The target is an ASCH domain-containing protein from Nostocales.

Target sequence: MIFSFSLTNKLSEQLNKPNPLLTGAKTVTRRNWSEKHAQQIVCAYQKGNGTHQAWSNMPYVKGAYRMGFVSLTSVPVFEKLANMPEEDVLAEGGLWASKQEFIEFIKMTPNDFVWVVRFKFFN

Starting nanobody, numbered sequentially along the chain: QVQLVESGGGLVQAGGSLRLSCAASGALSSFIVMTWFRQAPGKEREFVAAVLIRSGSTTYLPSVKGRFTISRDNAKNTVYLQMSSLKPEDTAVYYCGGILFRRGDEGDEEEYWGQGTQVTVSS

In silico complex, binder last:
């Protein structure tokens, strides 16, 4: 499967900060997946297929390239944003001052649910 | 579709002040971050300041911190850069950039740039 990190890349550039995927600081990503897409990733993980391509954008975007790979360190889980651990602000890449700032940034609310994907990046 | 238009540049004496504007043709609330960059002739583009649109959090290039203030006015769909204590080293074309993100995953965002406005600081 393919994971795009285009927002991570653009945001690190706009904030003039090191890219947290490339530094290894980013070890979690929260995704607003459909149930169908999420179950494909969950089923793949449960069968021992937990490694996916990491791309700078979707492959059909001009200039997109494979940055490397992400290896899932746990099965993706569907979690309420209010339950996000404070330490995950750093694990998301540390571009926000707090959990509240992160939730507001992605234009969601504490009562919303997302798929939480934990991984290690490598190239 | 969305356009960013900079204005407010010009010629100013060292020690003077200018206020740059970046007007968005769409709702500013659809952006997650707005950033000012500058580029002097023969130099690489340099980050100046950024604001996270929802939280209001700001980040500055160290050499402009305390002299420049980035702010936003959602009602006018405009981001400002208030520049004071200007130095000849601040001479550049100033560009605003932004990331538009309504809701979704990485890959659903759009990046926009203005055409730039010239700031010239004479000694």
């Amino acid at each position: 499967m393919i994971f795009s990190f285009s927002l991570t890349n653009k945001l690190s550039e706009q904030l003039n900060k090191p890219n947290p995927l490339l530094t290894g600081a980013k070890t979690v990503t929260r995704r607003n997946w459909s149930e169908k897409h999420a179950q494909q990733i969950v089923c793949a993980y449960q069968k021992g297929n937990g490694t996916h391509q990491a791309w700078s954008n979707m492959p059909y975007v001009k200039g997109a390239y494979r940055m490397g790979f992400v290896s899932l360190t746990s099965v993706p889980v569907f979690e309420k944003l209010a339950n996000m651990p404070e330490e995950d602000v750093l694990a998301e890449g540390g571009l926000w001052a707090s959990k509240q700032e992160f939730i507001e940034f992605i234009k969601m609310t504490p009562n919303d649910f997302v798929w939480v994907v934990r991984f290690k990046f490598f190239n | 579709q969305v356009q960013l238009v900079e204005s407010g540049g010009g010629l100013v004496q060292a020690g003077g002040s200018l206020r740059l504007s970046c007007a968005a043709s769409g709702a500013l609330s659809s952006f997650i971050v707005m950033t000012w960059f500058r580029q002097a002739p023969g130099k690489e583009r340099e980050f100046v300041a950024a604001v996270l649109i929802r939280s209001g959090s700001t980040t500055y290039l160290p050499s402009v911190k305390g002299r420049f203030t980035i702010s936003r006015d959602n009602a006018k769909n405009t981001v400002y850069l208030q520049m004071s204590s200007l130095k000849p080293e601040d001479t550049a074309v100033y560009y605003c950039g932004g990331i538009l993100f309504r809701r979704g995953d990485e890959g659903d965002e759009e990046e926009y740039w203005g055409q730039g406005t010239q700031v010239t600081v004479s000694s």

All structures and binding effects described here are computed, and none has been tested by experiment.

## Variant 1

S57H+G98A+E106L is predicted to bind far worse than the starting nanobody, which remains the reference. In the reference, Ser57 in CDR2 hydrogen-bonds to target Glu101, while Gly98 in CDR3 only grazes target Gln14. Binder Glu106, also in CDR3, hydrogen-bonds to the backbone of target Ser6, Leu7 and Thr8 and forms a salt bridge with target Arg31. Leucine cannot supply these polar bonds, a plausible cause of the loss, but the variant yields no reliable complex to inspect.

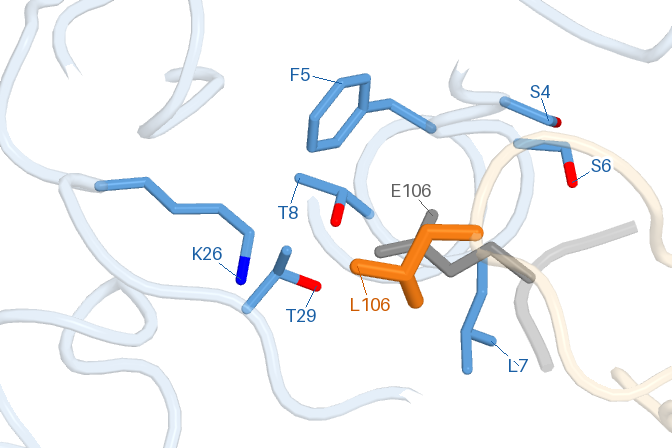
E106L overlaid on the reference pose near target Ser6, Leu7 and Thr8, with the old side chain gray, the new one orange and target residues blue. Here and below, any dashes link polar atoms that lie close in one sampled model; the text follows the consensus of the predictions, so the two can differ.

## Variant 2

F31L+R102Q+R103G ranks better and becomes the reference. Phe31 in CDR1 has only marginal contact with target Lys107, and leucine has no persistent partner. In CDR3, position 102 still just brushes Lys107, while position 103 shifts from the fringe of target Asn32, Met108 and Asp112 to that of Ile106 and Lys107. Binder Phe101 gains packing against Lys107, whereas binder Ser30 and Arg54 lose contacts with it. Removing two arginines near a lysine may ease repulsion, although no mutation is isolated.

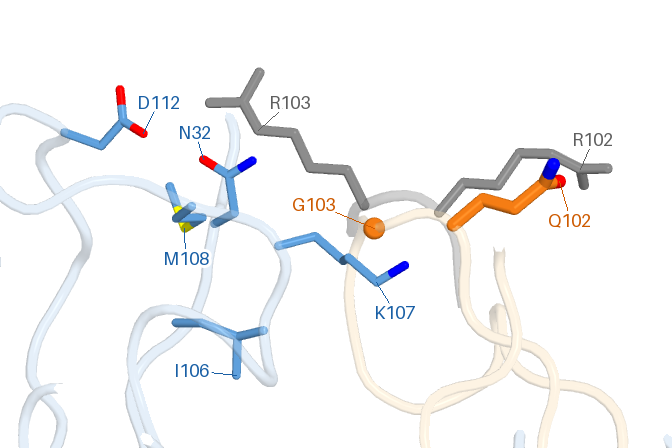
R102Q and R103G with target Asn32, Ile106, Lys107, Met108 and Asp112.

## Variant 3

I32A, in CDR1, is predicted to strengthen binding and is carried forward. Alanine rests against target Phe105, as isoleucine does. Binder Arg54 gains a hydrogen bond to the Phe105 backbone and recovers its packing against target Lys107, while binder Glu106 gains contact with target Ser4 and loses its salt bridge to Arg31. The smaller side chain may let the neighboring loops settle more closely around Phe105.

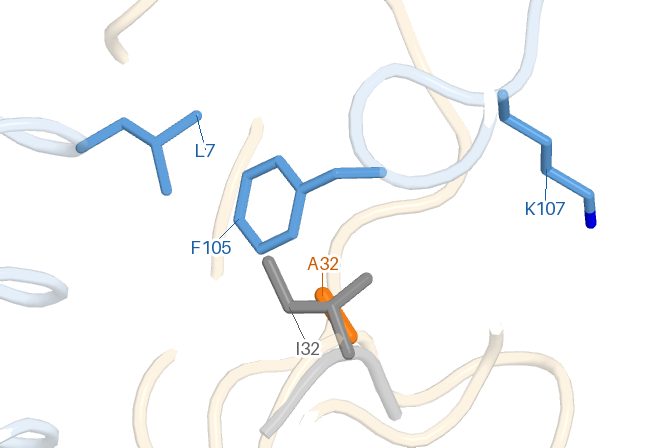
I32A beside target Leu7, Phe105 and Lys107.

## Variant 4

T59F+E109D is computed to be favorable, and both mutations enter the reference. Thr59 in CDR2 scarcely reaches target Leu15, whereas phenylalanine lies against both Leu15 and Lys17, whose hydrocarbon portions suit an aromatic ring. In CDR3, the shorter Asp109 gives up packing against target Lys10 but keeps the salt bridge to it, along with hydrogen bonds to target Ser6 and the Leu7 backbone. Binder Glu106 also gains a backbone hydrogen bond to target Ser4. The added nonpolar contact could explain the gain, but either mutation may contribute.

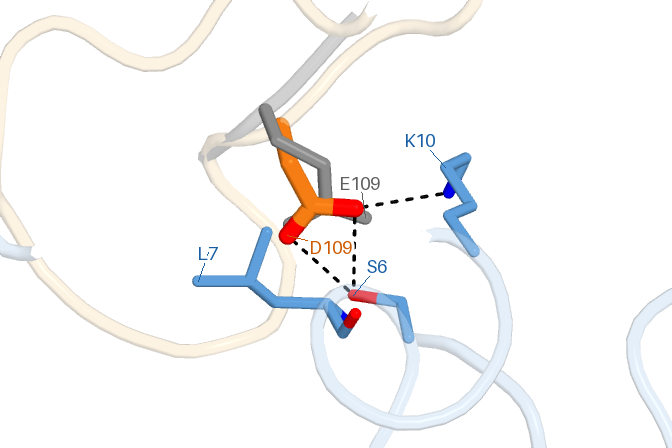
E109D with target Ser6, Leu7 and Lys10.

## Variant 5

S55G, in CDR2, ranks about level with the reference and is not adopted. Serine packs against target Glu101 and hydrogen-bonds to it, while glycine hardly reaches it. Binder Ser57, however, gains a backbone hydrogen bond to Glu101, and binder Glu106 recovers its salt bridge with target Arg31. These gains may offset the missing hydroxyl.

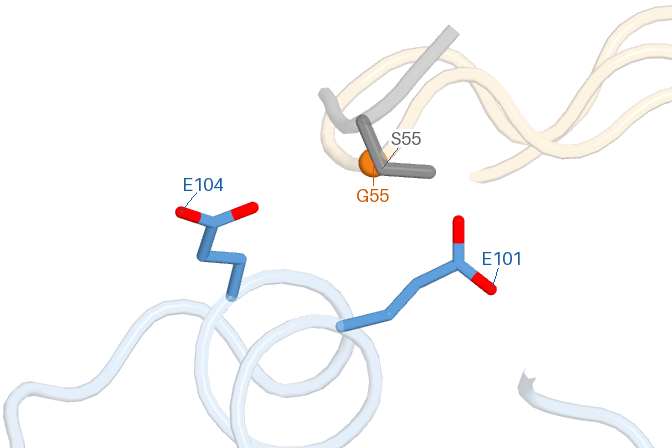
S55G near target Glu101 and Glu104.

## Variant 6

A32D+F59S+D109E is far inferior by the score, so the reference stands. Binder Asp32 forms a salt bridge with target Lys107 but also places a charge against target Phe105, where shedding water is probably costly. Ser59 loses the packing that phenylalanine makes with target Leu15 and Lys17, and Glu109 resumes its earlier contacts. The new salt bridge evidently does not pay for the combined changes.

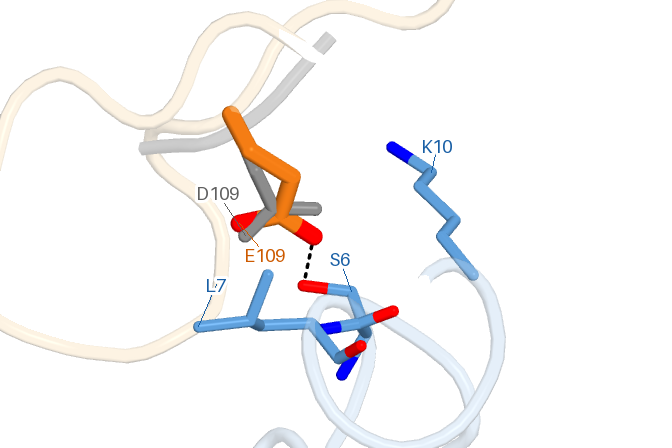
D109E with target Ser6, Leu7 and Lys10.

## Variant 7

A32L+E110W is predicted to weaken binding greatly and is discarded. In the reference, Ala32 sits against target Phe105, and Glu110 in CDR3 only skims target Lys10. Both replacements add bulk, and no dependable pose emerges. Because the similarly sized isoleucine is accommodated at position 32 in the starting nanobody, size at that site alone is an incomplete explanation.

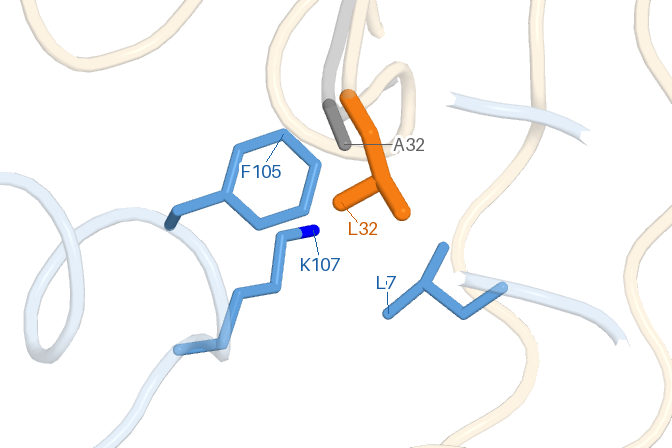
A32L beside target Leu7, Phe105 and Lys107.

## Variant 8

T35I+E106I ranks far worse, leaving the reference in place. Thr35 in CDR1 normally hydrogen-bonds to both the side chain and the backbone of target Gln14, and binder Glu106 bonds to the target backbone from Ser6 to Thr8. An isoleucine side chain can do neither job. The variant cannot be placed with confidence, so the loss of these polar anchors is an inferred cause.

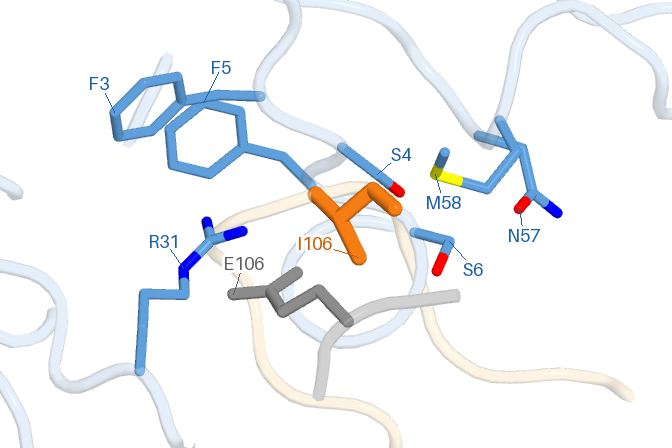
E106I overlaid on the reference pose near target Ser4, Phe5, Ser6 and Arg31.

## Variant 9

S29A+S57R is computed to be roughly neutral and is not retained. Position 29 in CDR1 stays at the edge of target Lys107. Binder Arg57 replaces the serine hydrogen bond to target Glu101 with a salt bridge, packs against target Ala97 and Glu101, and bonds to the Leu95 backbone. The extra contacts bring no net benefit, perhaps because ordering and desolvating a long charged side chain has its own cost.

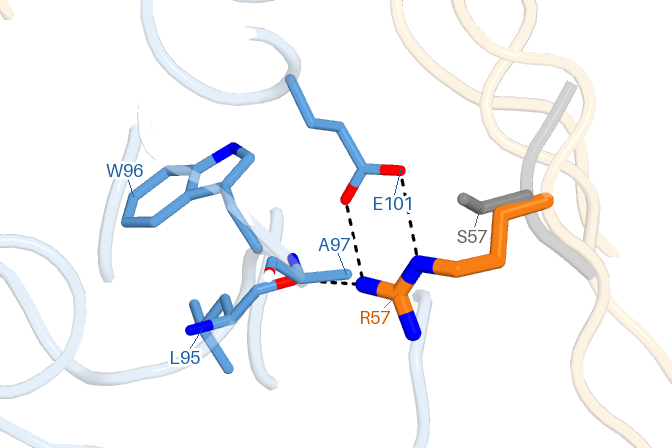
S57R among target Leu95, Trp96, Ala97 and Glu101.

## Variant 10

With S55T+F59Q+D105G, the nanobody is predicted to bind much worse, and the reference is kept. Thr55 adds a branch beside target Glu101, Gln59 removes the ring that covers target Leu15 and Lys17, and Gly105 deletes a CDR3 side chain that meets target Arg31 and bonds to the Asn32 backbone. Without a trustworthy model of this complex, the loss cannot be apportioned.

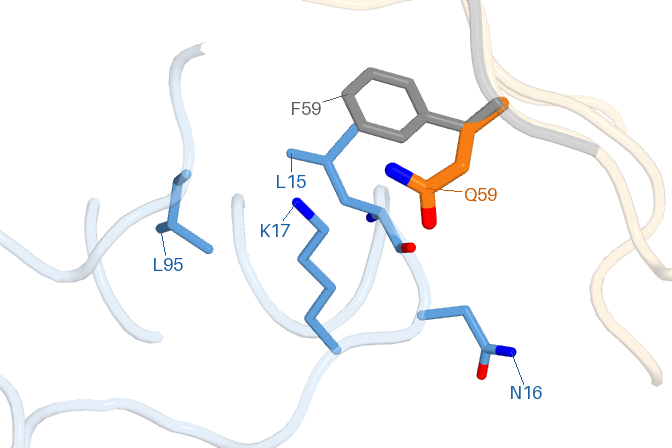
F59Q with target Leu15, Asn16, Lys17 and Leu95.

## Variant 11

D105E is computed to be strongly unfavorable and is dropped. Binder Asp105 fits against target Arg31 and Asn32. Glutamate, one methylene longer, instead forms a salt bridge with target Lys26 and hydrogen bonds with Thr29 and the Arg30 backbone, close to the like-charged target Glu92. Binder Glu106 also loses its backbone bond to target Ser4 and its packing against Thr8, and binder Ile99 leaves target Leu11. Repulsion and a disturbed CDR3 probably outweigh the new bonds, even though the charge is conserved.

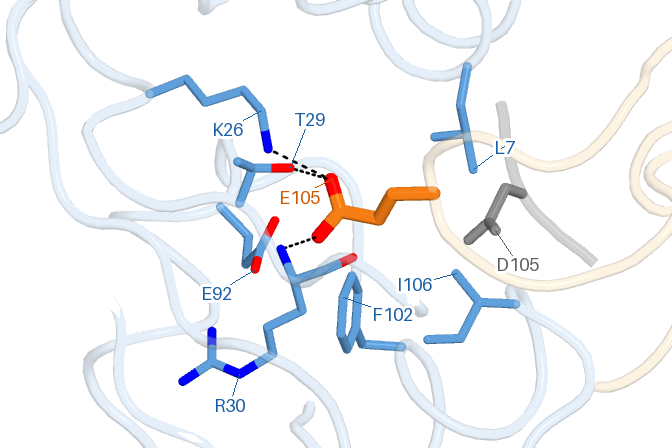
D105E, with the reference binder overlaid on the new pose, near target Lys26, Thr29, Arg30 and Glu92.

## Variant 12

F101E+E106S ranks much worse and is set aside. Phe101 in CDR3 packs against target Leu7 and Ile106, a nonpolar setting poorly suited to a carboxylate. Serine at binder position 106 is probably too short to reproduce the hydrogen bonds of glutamate. Either change could be damaging, and no binding mode is predicted with confidence.

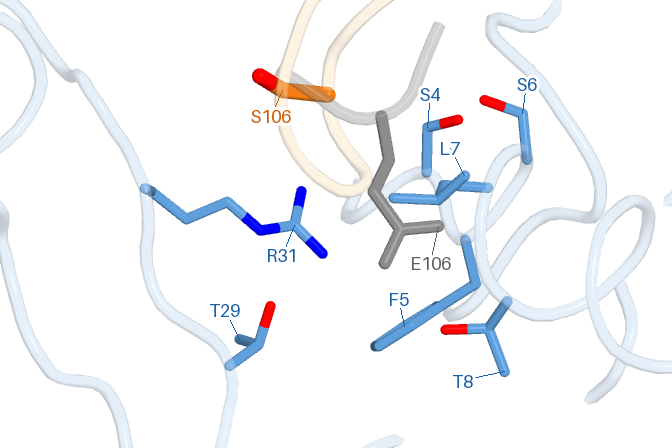
E106S near target Ser6, Leu7, Thr8 and Arg31.

## Variant 13

S29Q leaves predicted binding essentially unchanged, and the reference keeps serine. Binder Ser29 makes only glancing contact with target Lys107, and glutamine finds no lasting partner. Together with variant 9, this suggests that the side chain at this CDR1 position contributes little.

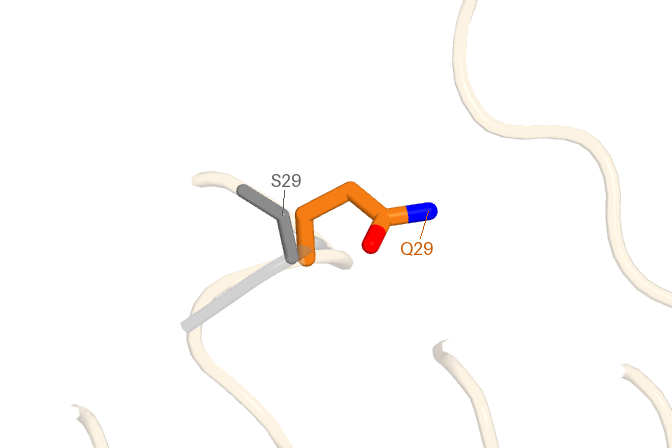
S29Q, with no target residue close enough to be drawn.

## Variant 14

I99W+G104H+G107T, all in CDR3, is markedly inferior by the score and is not carried forward. In the reference, Ile99 nestles against target Lys10, Leu11 and Gln14, Gly104 lies at the margin of target Asn32, and the Gly107 backbone bonds to target Ser6. The variant docks differently: Trp99 meets target Ile2, Met58 and Tyr60, His104 takes over the bond to Ser6, and Thr107 moves to Asn32. The three larger side chains may be unable to fit the original arrangement together.

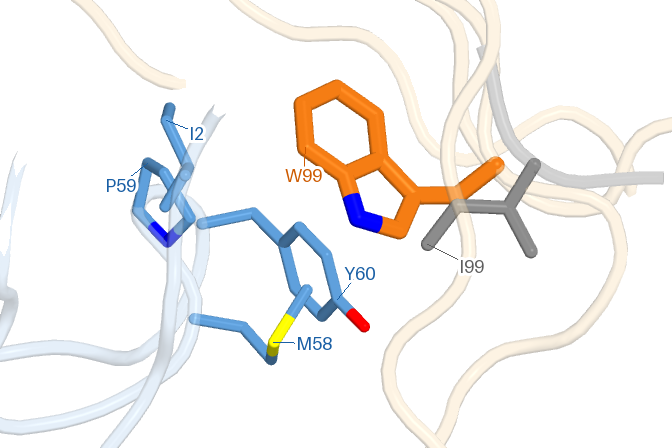
I99W, with the reference binder overlaid on the new pose, beside target Ile2, Met58, Pro59 and Tyr60.

## Variant 15

S29K+L52V+G107S is predicted to weaken binding sharply, so the reference is unchanged. Leu52 in CDR2 spans target Leu15, Glu101 and Phe105, which the shorter valine may fail to do. Ser107 could restrict the backbone that bonds to target Ser6, and Lys29 brings positive charge near target Lys107. These remain possibilities, since the variant has no well-defined pose.

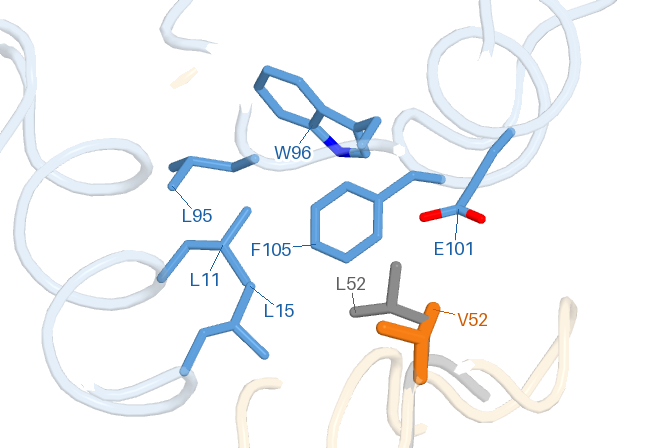
L52V among target Leu11, Leu15, Glu101 and Phe105.

## Variant 16

E106L alone is computed to be highly unfavorable and is rejected. Leucine packs against target Arg31 and Trp33 but forfeits the hydrogen bonds to Ser4, Ser6, Leu7 and Thr8. Binder Gly107 also loses its bond to target Ser6, and binder Asp109 its bond to the Leu7 backbone. Target Ser6 to Thr8 begins a helix, where exposed backbone amides suit a carboxylate, so Glu106 likely caps that helix and steadies its CDR3 neighbors. This mutation could by itself account for variant 1.

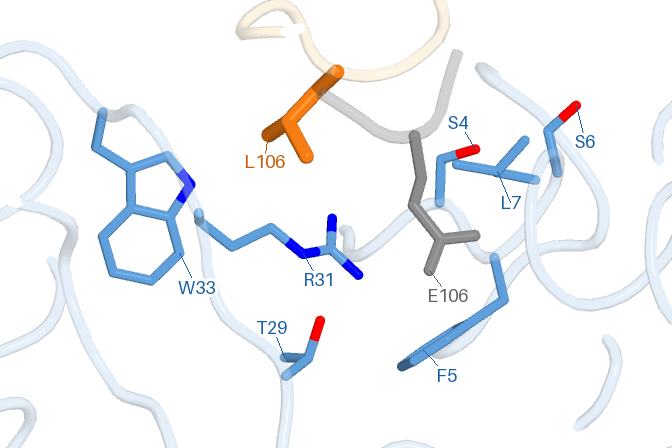
E106L with target Ser6, Leu7, Arg31 and Trp33.

## Variant 17

L52H+G97Q+D109Q is predicted to bind far worse and does not replace the reference. His52 introduces a polar ring where leucine meets target Leu15 and Phe105. Gln97 adds bulk in CDR3 where glycine just reaches target Gln14, and Gln109 removes the charge that pairs with target Lys10. The modeled complex is too uncertain to distinguish these effects.

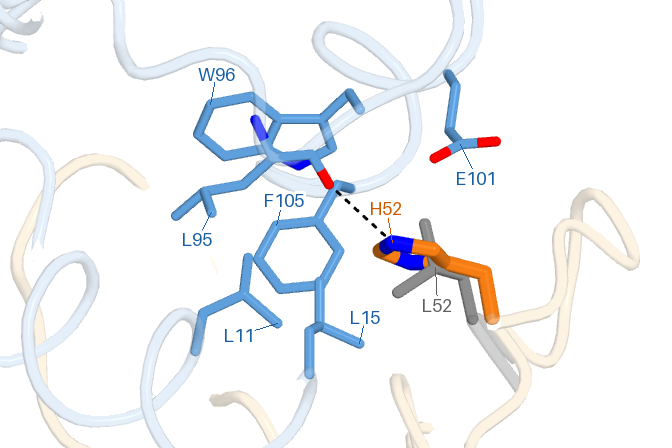
L52H among target Leu11, Leu15, Glu101 and Phe105.

## Final design

The best design is variant 4, which carries F31L+I32A+T59F+R102Q+R103G+E109D. It ranks far better than the starting nanobody, and its interface is predicted with confidence.

Final sequence: QVQLVESGGGLVQAGGSLRLSCAASGALSSLAVMTWFRQAPGKEREFVAAVLIRSGSTFYLPSVKGRFTISRDNAKNTVYLQMSSLKPEDTAVYYCGGILFQGGDEGDDEEYWGQGTQVTVSS

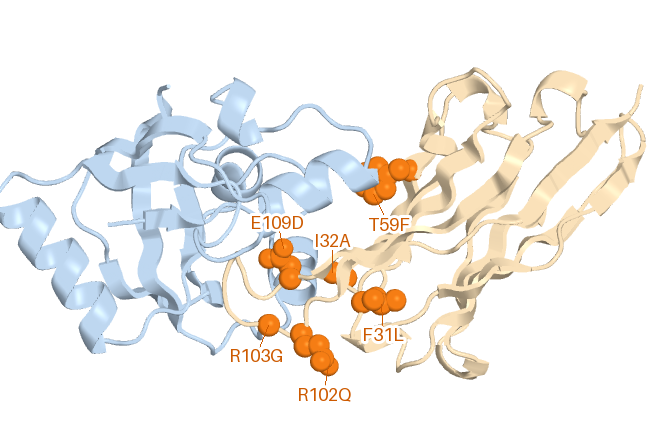
The final complex, with the target pale blue, the binder pale orange and side chains that differ from the start as orange spheres.

The predictions favor an acidic CDR3 fitted to the start of the target helix at Ser6 to Thr8. Single mutations give the clearest support to binder Glu106, which bonds to that backbone, and Asp105, whose short side chain fits target Arg31 and Asn32. Binder Gly107 and a carboxylate at 109, paired with target Lys10, extend this network, while binder Thr35 and Glu111 hydrogen-bond to target Gln14. The roles of those four rest on modeled contacts or combined mutations.

Around these polar anchors, the favored side chains are nonpolar: a small alanine at binder position 32 against target Phe105, Leu52 and Phe59 around target Leu15, Ile99 against target Leu11, and Phe101 against target Leu7 and Ile106. Binder positions 29, 55 and 57 accept some substitutions without predicted gain, even when contacts are added.

The predictions argue most directly against making binder Glu106 hydrophobic or lengthening Asp105. Less certainly, they disfavor charged or polar residues at the nonpolar contacts and added bulk at CDR3 positions 97 to 99, 104 and 107.